Designing a minibinder for a Papilio odorant-binding protein

How does a small protein grip a surface where greasy side chains lie among negative charges? This site on general odorant-binding protein 2-like, from Papilio, sets methionines and leucines among many acidic residues, and covering an acid costs energy unless something replaces the water around it.

The target sequence is: MDMGLLHWCLSCALAGLALTAAPAAATAEIMSHVTAHFGQTLEECREESGLTMDMMEAFAHYWSEDFGKATVQREFGCALICMSHKFSLLQDDVRLHHLNMDDYIRSFPNGELLSTKMVSMIHECERQYDSVEDDCDRIVDVSLCFRSAAQREGIAPNLAMVEAALEQYT

The starting binder is: NPLTLEEKKQKLIKLQKSLVELQDYLKKAEKALAKNNTKAAREKVKWTELFIRIAKRKIAKLEAQIAAMEQ

Computed backbone of the complex, before any changes:
Amino acid sequence: MDMGLLHWCLSCALAGLALTAAPAAATAEIMSHVTAHFGQTLEECREESGLTMDMMEAFAHYWSEDFGKATVQREFGCALICMSHKFSLLQDDVRLHHLNMDDYIRSFPNGELLSTKMVSMIHECERQYDSVEDDCDRIVDVSLCFRSAAQREGIAPNLAMVEAALEQYT
Amino acid sequence: NPLTLEEKKQKLIKLQKSLVELQDYLKKAEKALAKNNTKAAREKVKWTELFIRIAKRKIAKLEAQIAAMEQ
Repeated sequence: MDMGLLHWCLSCALAGLALTAAPAAATAEIMSHVTAHFGQTLEECREESGLTMDMMEAFAHYWSEDFGKATVQREFGCALICMSHKFSLLQDDVRLHHLNMDDYIRSFPNGELLSTKMVSMIHECERQYDSVEDDCDRIVDVSLCFRSAAQREGIAPNLAMVEAALEQYT
Repeated sequence: NPLTLEEKKQKLIKLQKSLVELQDYLKKAEKALAKNNTKAAREKVKWTELFIRIAKRKIAKLEAQIAAMEQ
């Protein structure tokens, strides 16, 4: 199968949905690809962040129904910081770099359908947890807040979508 | 600024170490699965195998980049 042709066909289908409406399912598809691509940096960040192998499996279940504060530790936030640096997604104060995040999301096929909403949701969560001084602990809280917001908006991918996206990009 | 040759070589060493650790973890996960075939044990093997495939692909790509730079 020609992977380039498959990507072209998927991009055309998503663009067609954007012209008529941007349903939550199409946006969740884009989020699954962002999750998979971003997640490829996890192994490079494992040692630096202090993640154990058991904690790494938690990343695979990020979008699962029972994922929450009890399933992650401070090292999860430290890993997200390390991974975010690979794409220049954070400012010096360890808050979201809005322009770079917008650019990153828009680099995915039809990413414009997700970009503004994702940046806005993360920013709103950052305001909520601004008083948490430890960067790793704050990033855990911001990430869980974002995850919950994406689920409420119906744009959270399910585990099968992320698994499929990971297989495609490996 | 793209990574230098030396930076790529250091990244390769870290990835190779990580691959060995993943392979050791897979052996433990497979032993646990053989002992008690639960959904959790099957998931652990499945995800560990996926992480190994990702690491191997990254290592191969980085090796090719290093070889090209050493011409």

Every verdict on binding here comes from assessing a modelled interface, so structures and outcomes alike are computed, not measured. The binder meets the site with two helices. Each mutant is made from, and compared with, the best design so far, called the template.

What happens with E21L in the first helix and K44A in the second? The mutant ranks worse. The changes remove two salt bridges, from binder Glu21 to target Arg46 and from binder Lys44 to target Asp54. The model cannot place the mutant reliably, and neither loss can be singled out.

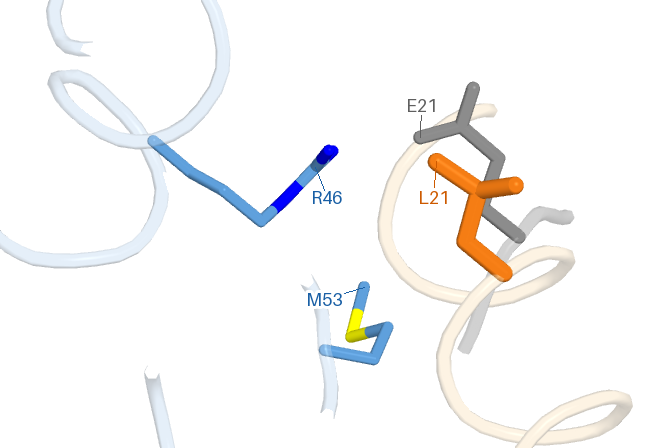
E21L near target Arg46 and Met53, with the old side chain gray, the new one orange and target residues blue. Only one of the repeated predictions is pictured each time, with dashes for its possible hydrogen bonds; the text goes by what most predictions agree on, which may be fewer bonds.

What about E43S and E49K, both in the second helix? The modelled interaction gets stronger, and this becomes the template. The binder's Glu43 only grazes target Glu57 and His61, whereas Ser43 hydrogen-bonds to His61. Binder position 49 has no lasting contact either way, but both changes make the binder more positive, which may suit this acidic surface.

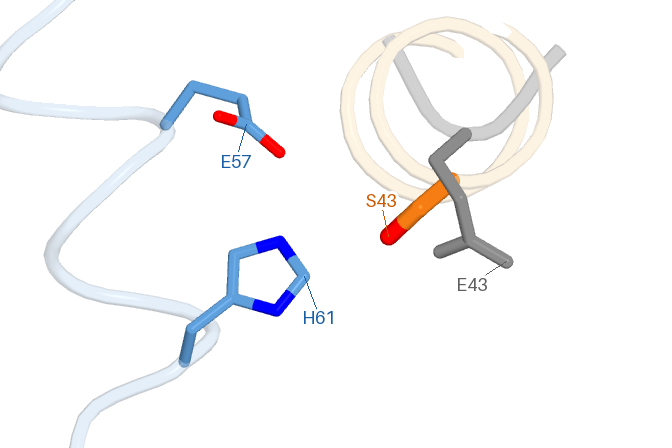
E43S beside target Glu57 and His61.

How do Y25F and I54L, one on each helix, fare? Their predicted effect is negative. Binder Phe25 still rests on target Met53 and Asp54 but lacks the hydroxyl that hydrogen-bonds to Asp54. Binder Leu54, like the isoleucine, touches target Thr170. The lost bond is a plausible cause, though it is not tested alone.

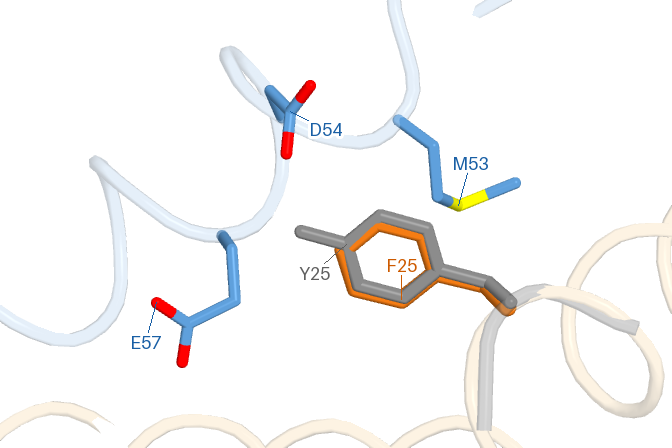
Y25F with target Met53, Asp54 and Glu57.

What follows from E21R with T48V? By the model, this mutant is less likely to bind. Binder Arg21 finds a salt bridge with target Glu47 but puts positive charge beside target Arg46, the glutamate's former partner. Binder position 48 makes no consistent contact with either side chain.

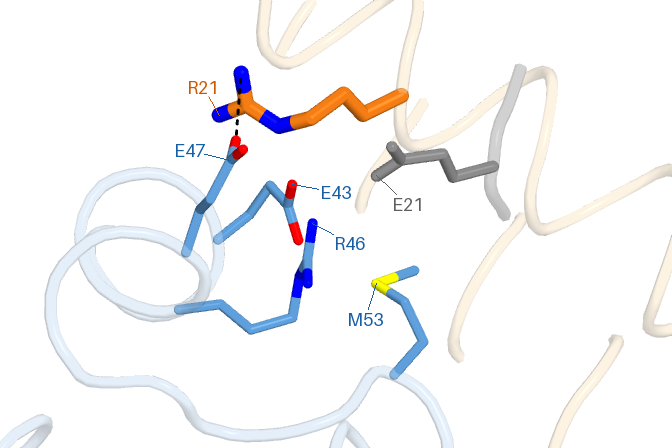
E21R among target Glu43, Arg46, Glu47 and Met53.

And E21M together with W47R? The mutant ranks far worse and has no dependable placement. It gives up the bridge to target Arg46 along with the binder tryptophan that covers target Ala60, Glu163 and Leu166. Either change could be responsible.

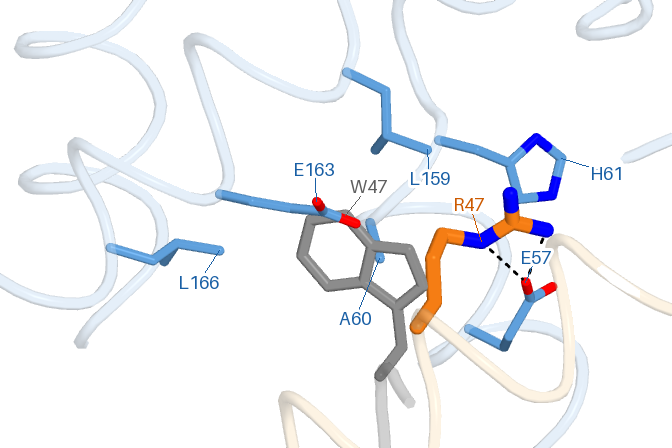
W47R near target Ala60, Glu163 and Leu166.

What does E21L do alone? It is predicted to destabilize the complex. Leucine merely brushes target Arg46 and Met53. The glutamate's salt bridge to Arg46 therefore seems worth keeping, even though it places that acid near the target's Glu43.

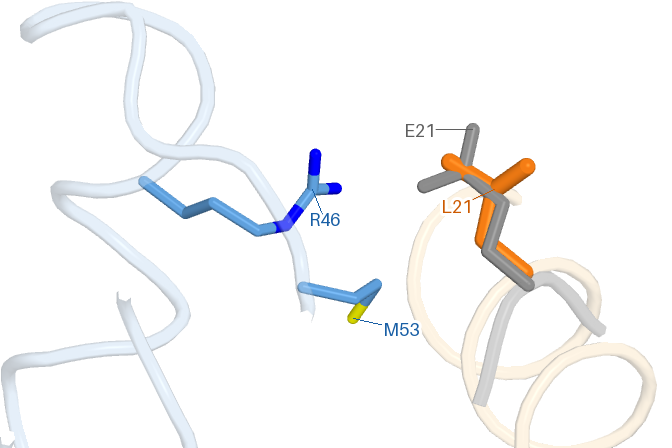
E21L beside target Arg46 and Met53.

How does the first helix take K11H and Y25V? The modelled interaction gets much weaker. In the template, binder Lys11 pairs with target Glu44, and Tyr25 lies against target Met53 and Asp54. Histidine is mostly neutral and valine is short and nonpolar, so both anchors probably suffer, although there is no trustworthy pose to inspect.

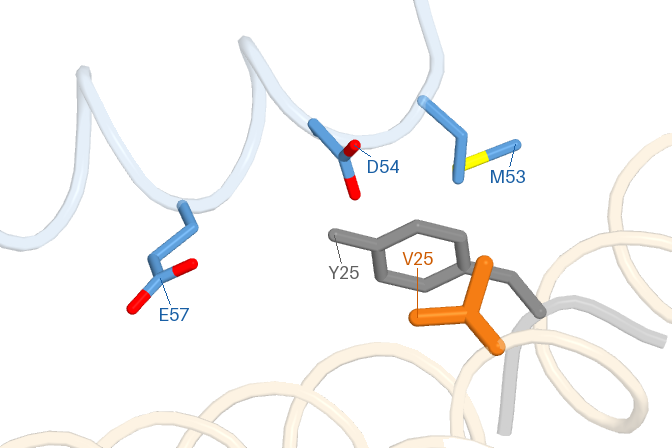
Y25V facing target Met53, Asp54 and Glu57.

What comes of K17T, on the same helix? It ranks worse. Threonine cannot replace the salt bridge from binder Lys17 to target Glu47. The bridges from binder Lys11 to target Glu44 and binder Lys44 to target Asp54 also disappear, so the effect may spread beyond one pair.

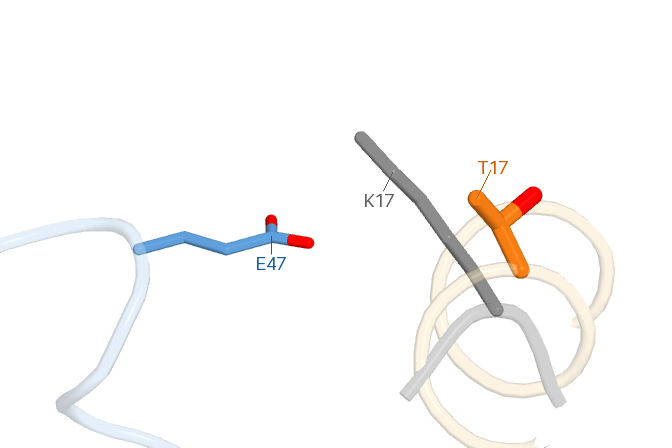
K17T next to target Glu47.

What if K17F comes with Y25K? The predicted effect is strongly negative, and the binder's position becomes uncertain. Phenylalanine has no charge to offer target Glu47. Lysine could in principle pair with target Asp54, but may be a poor substitute for a ring lying on Met53.

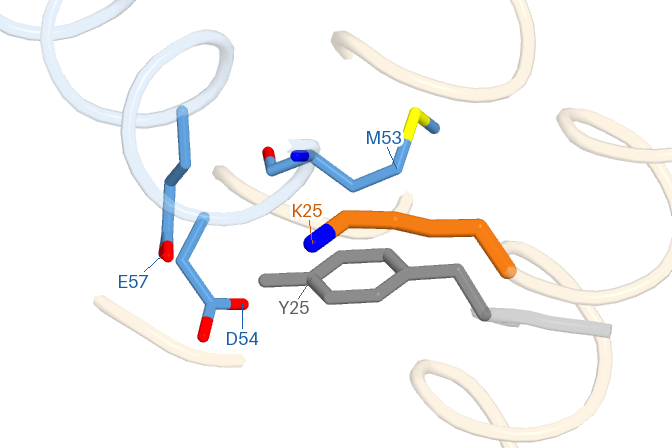
Y25K with target Met53, Asp54 and Glu57.

Where do K11R, Y25N and I54V lead? The model finds this mutant far less likely to bind and settles on no clear arrangement. Arginine preserves the charge that pairs with target Glu44, while the other changes shrink side chains touching target Met53, Asp54 and Thr170. Losing the tyrosine is again a suspect, among several.

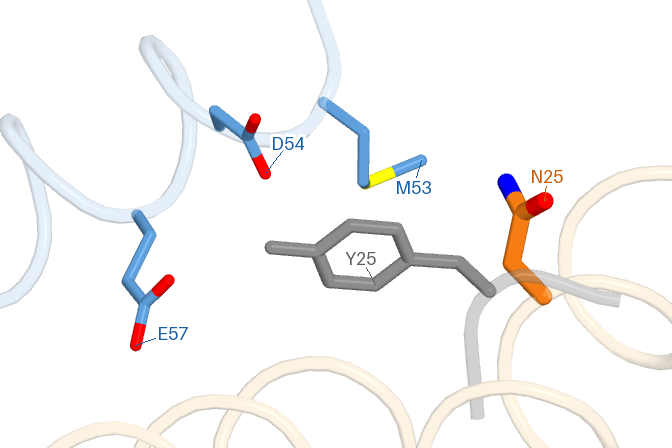
Y25N near target Met53, Asp54 and Glu57.

What do K44Y and F51M do on the second helix? They are predicted to destabilize the complex greatly, leaving no reliable pose. The changes remove the lysine that bridges to target Asp54 and leans on Glu57, as well as the ring resting on target Met56.

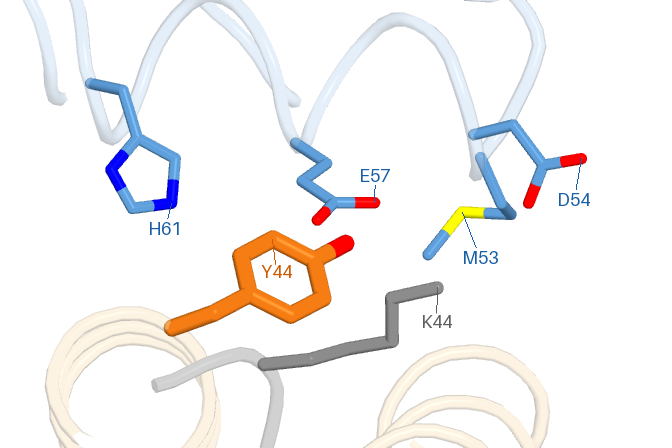
K44Y among target Met53, Asp54, Glu57 and His61.

And F51M by itself? It ranks better and becomes the template. Binder Met51 only skims target Leu166, but binder Trp47 now leaves target Glu163 and settles against Met53, Met56 and Glu57. The flexible methionine may be giving its neighbor room. This also implicates K44Y, alone or in combination, in the previous result.

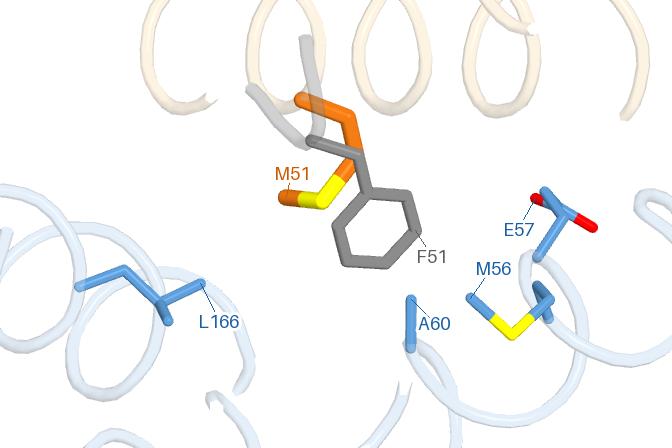
F51M with target Met56, Glu57, Ala60 and Leu166.

What is the effect of R57K, farther along that helix? The ranking is about the same, and the template keeps its arginine. Binder Arg57 forms a salt bridge with target Glu167 and a hydrogen bond with Thr170, while lysine simply rests on Thr170. The contacts do not explain why this matters so little.

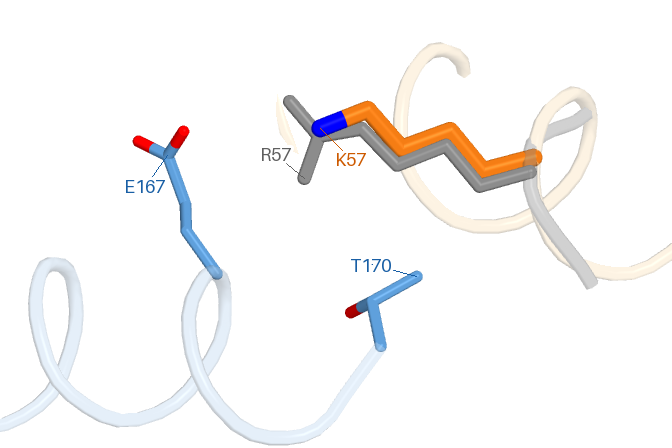
R57K beside target Glu167 and Thr170.

How do L22M, W47T and I54G fare together? They are predicted to stabilize the complex, and all three enter the template. The binder shifts on the site. Its Met22 reaches target Glu43 and Met56 as well as Met53, which the leucine already touches. Binder Thr47 trades the tryptophan's broad packing for hydrogen bonds to target Glu57 and His61, fitting against Ala60 and His61.

Binder Gly54 gives up most of the isoleucine's contact with target Leu166 and Thr170. Elsewhere, binder Lys14 gains a salt bridge to target Glu47, and binder Ser18 and Ser43 hydrogen-bond to target Arg46 and Glu163 respectively, while binder Lys44 loses its bridge to Asp54. Smaller side chains may permit this new fit, but no single change can take the credit.

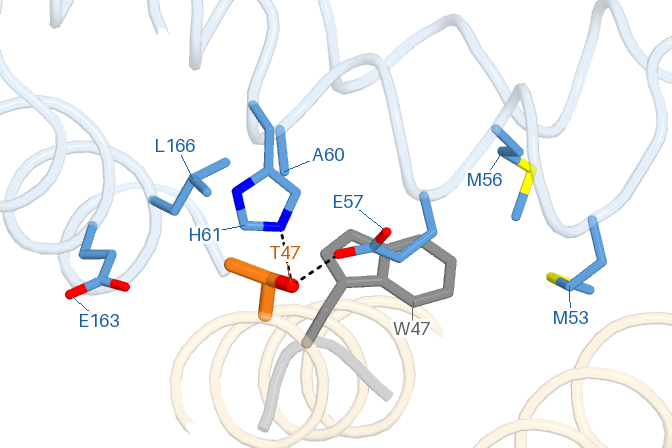
W47T amid target Met53, Met56, Glu57, Ala60 and His61.

What happens with K14Y and R53K? The modelled interaction gets weaker. Binder Tyr14 touches target Glu47 without the lysine's salt bridge. Binder Lys53 touches target Thr170 without the arginine's hydrogen bonds to the backbone of Glu167 and Thr170. Both changes exchange polar bonds for simple packing, which may explain the decline.

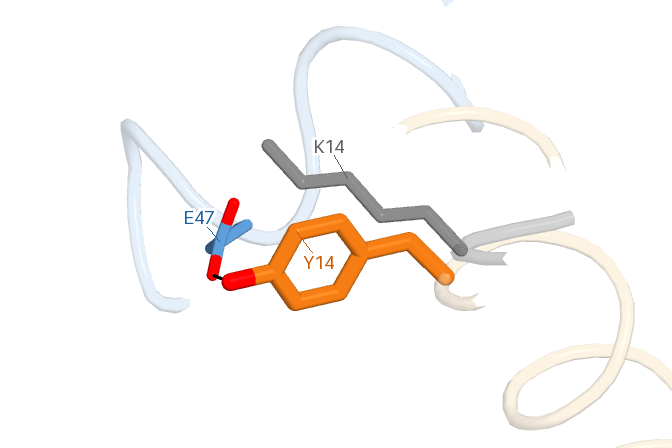
K14Y next to target Glu47.

What about reversing a charge with K44D? The predicted effect is negative. Binder Lys44 lies against target Glu57, and aspartate brings a like charge there, probably causing repulsion. Binder Tyr25 loses its hold on target Asp54, and binder Thr47 loses its hydrogen bond to Glu57, although neighboring Thr48 gains one.

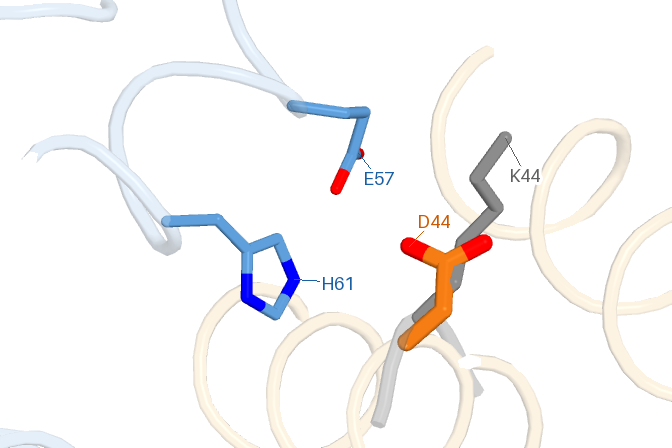
K44D beside target Glu57 and His61.

How does K44A fare alongside L50M? The mutant ranks far worse. Binder Ala44 scarcely reaches target Glu57 and His61. Binder Met50 keeps the leucine's contacts with target Leu166 and Glu167, but binder Arg53 loses its bonds to the target backbone nearby. Either change, or both, may unsettle the second helix's fit.

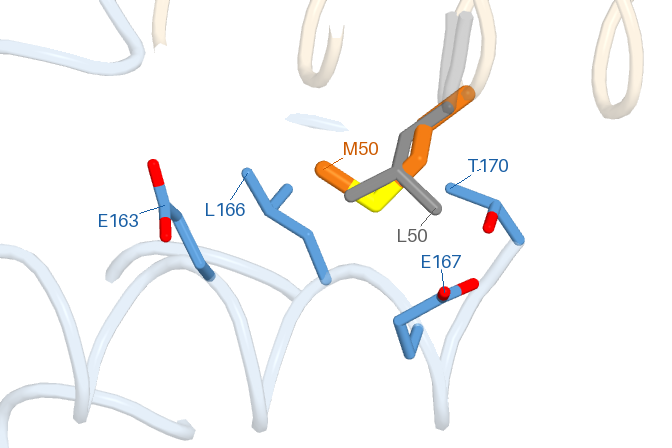
L50M with target Glu163, Leu166, Glu167 and Thr170.

What do Y25Q, S43K and T47K bring? By the model, the mutant is far less likely to bind, and it cannot be placed with confidence. All three changes remove hydroxyl-bearing residues, which hydrogen-bond to target Asp54, Glu163, Glu57 and His61. Long lysines may not fit where serine and threonine sit, however acidic the surroundings.

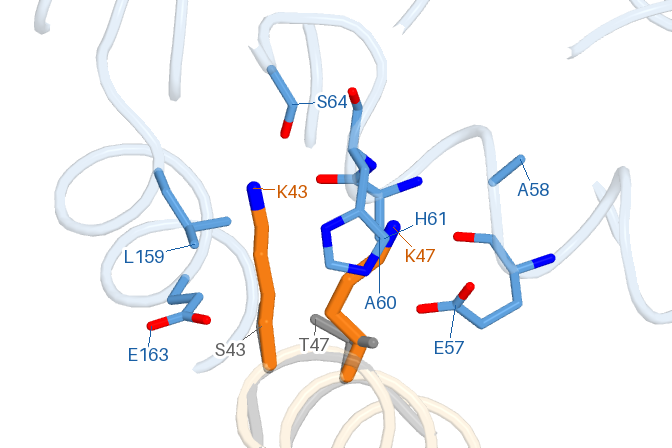
T47K and S43K laid onto the template's pose, near target Glu57, Ala60, His61 and Glu163.

The best design overall carries L22M, E43S, W47T, E49K, F51M and I54G. It ranks far better than the start, and its interface is predicted with confidence.

Its sequence is: NPLTLEEKKQKLIKLQKSLVEMQDYLKKAEKALAKNNTKAARSKVKTTKLMIRGAKRKIAKLEAQIAAMEQ

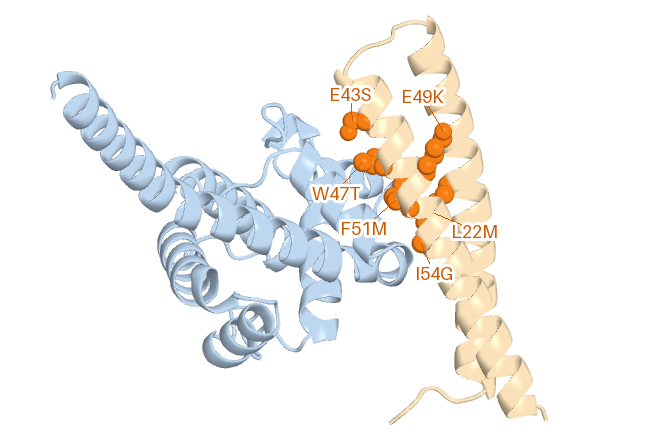
The final complex, with the target pale blue, the binder pale orange and side chains that differ from the start as orange spheres.

So what does this target want? On the binder's first helix, the predictions favor matched charges: lysine within reach of target Glu47, supplied by Lys14 in the final pose, and Glu21 opposite target Arg46. Binder Met22 covers target Met53 and Met56, while Tyr25 offers a ring to Met53 and a hydroxyl to Asp54. Every mutant lacking that tyrosine ranks worse, though each carries other changes too.

On the second helix, they favor small hydrogen-bonding residues at binder positions 43 and 47, lysine at 44 beside target Glu57, and flexible methionine at 51 against target Met56. Binder Leu50 rests on target Leu166, and Arg53 holds the backbone around target Thr170. Support for positions 43, 47, 50 and 53, as for Met22 and Gly54, comes only from combined changes. The predictions argue against breaking the charge pairs with target Arg46 and Glu47, putting an acid at binder position 44, and assuming that an acidic site welcomes lysine everywhere.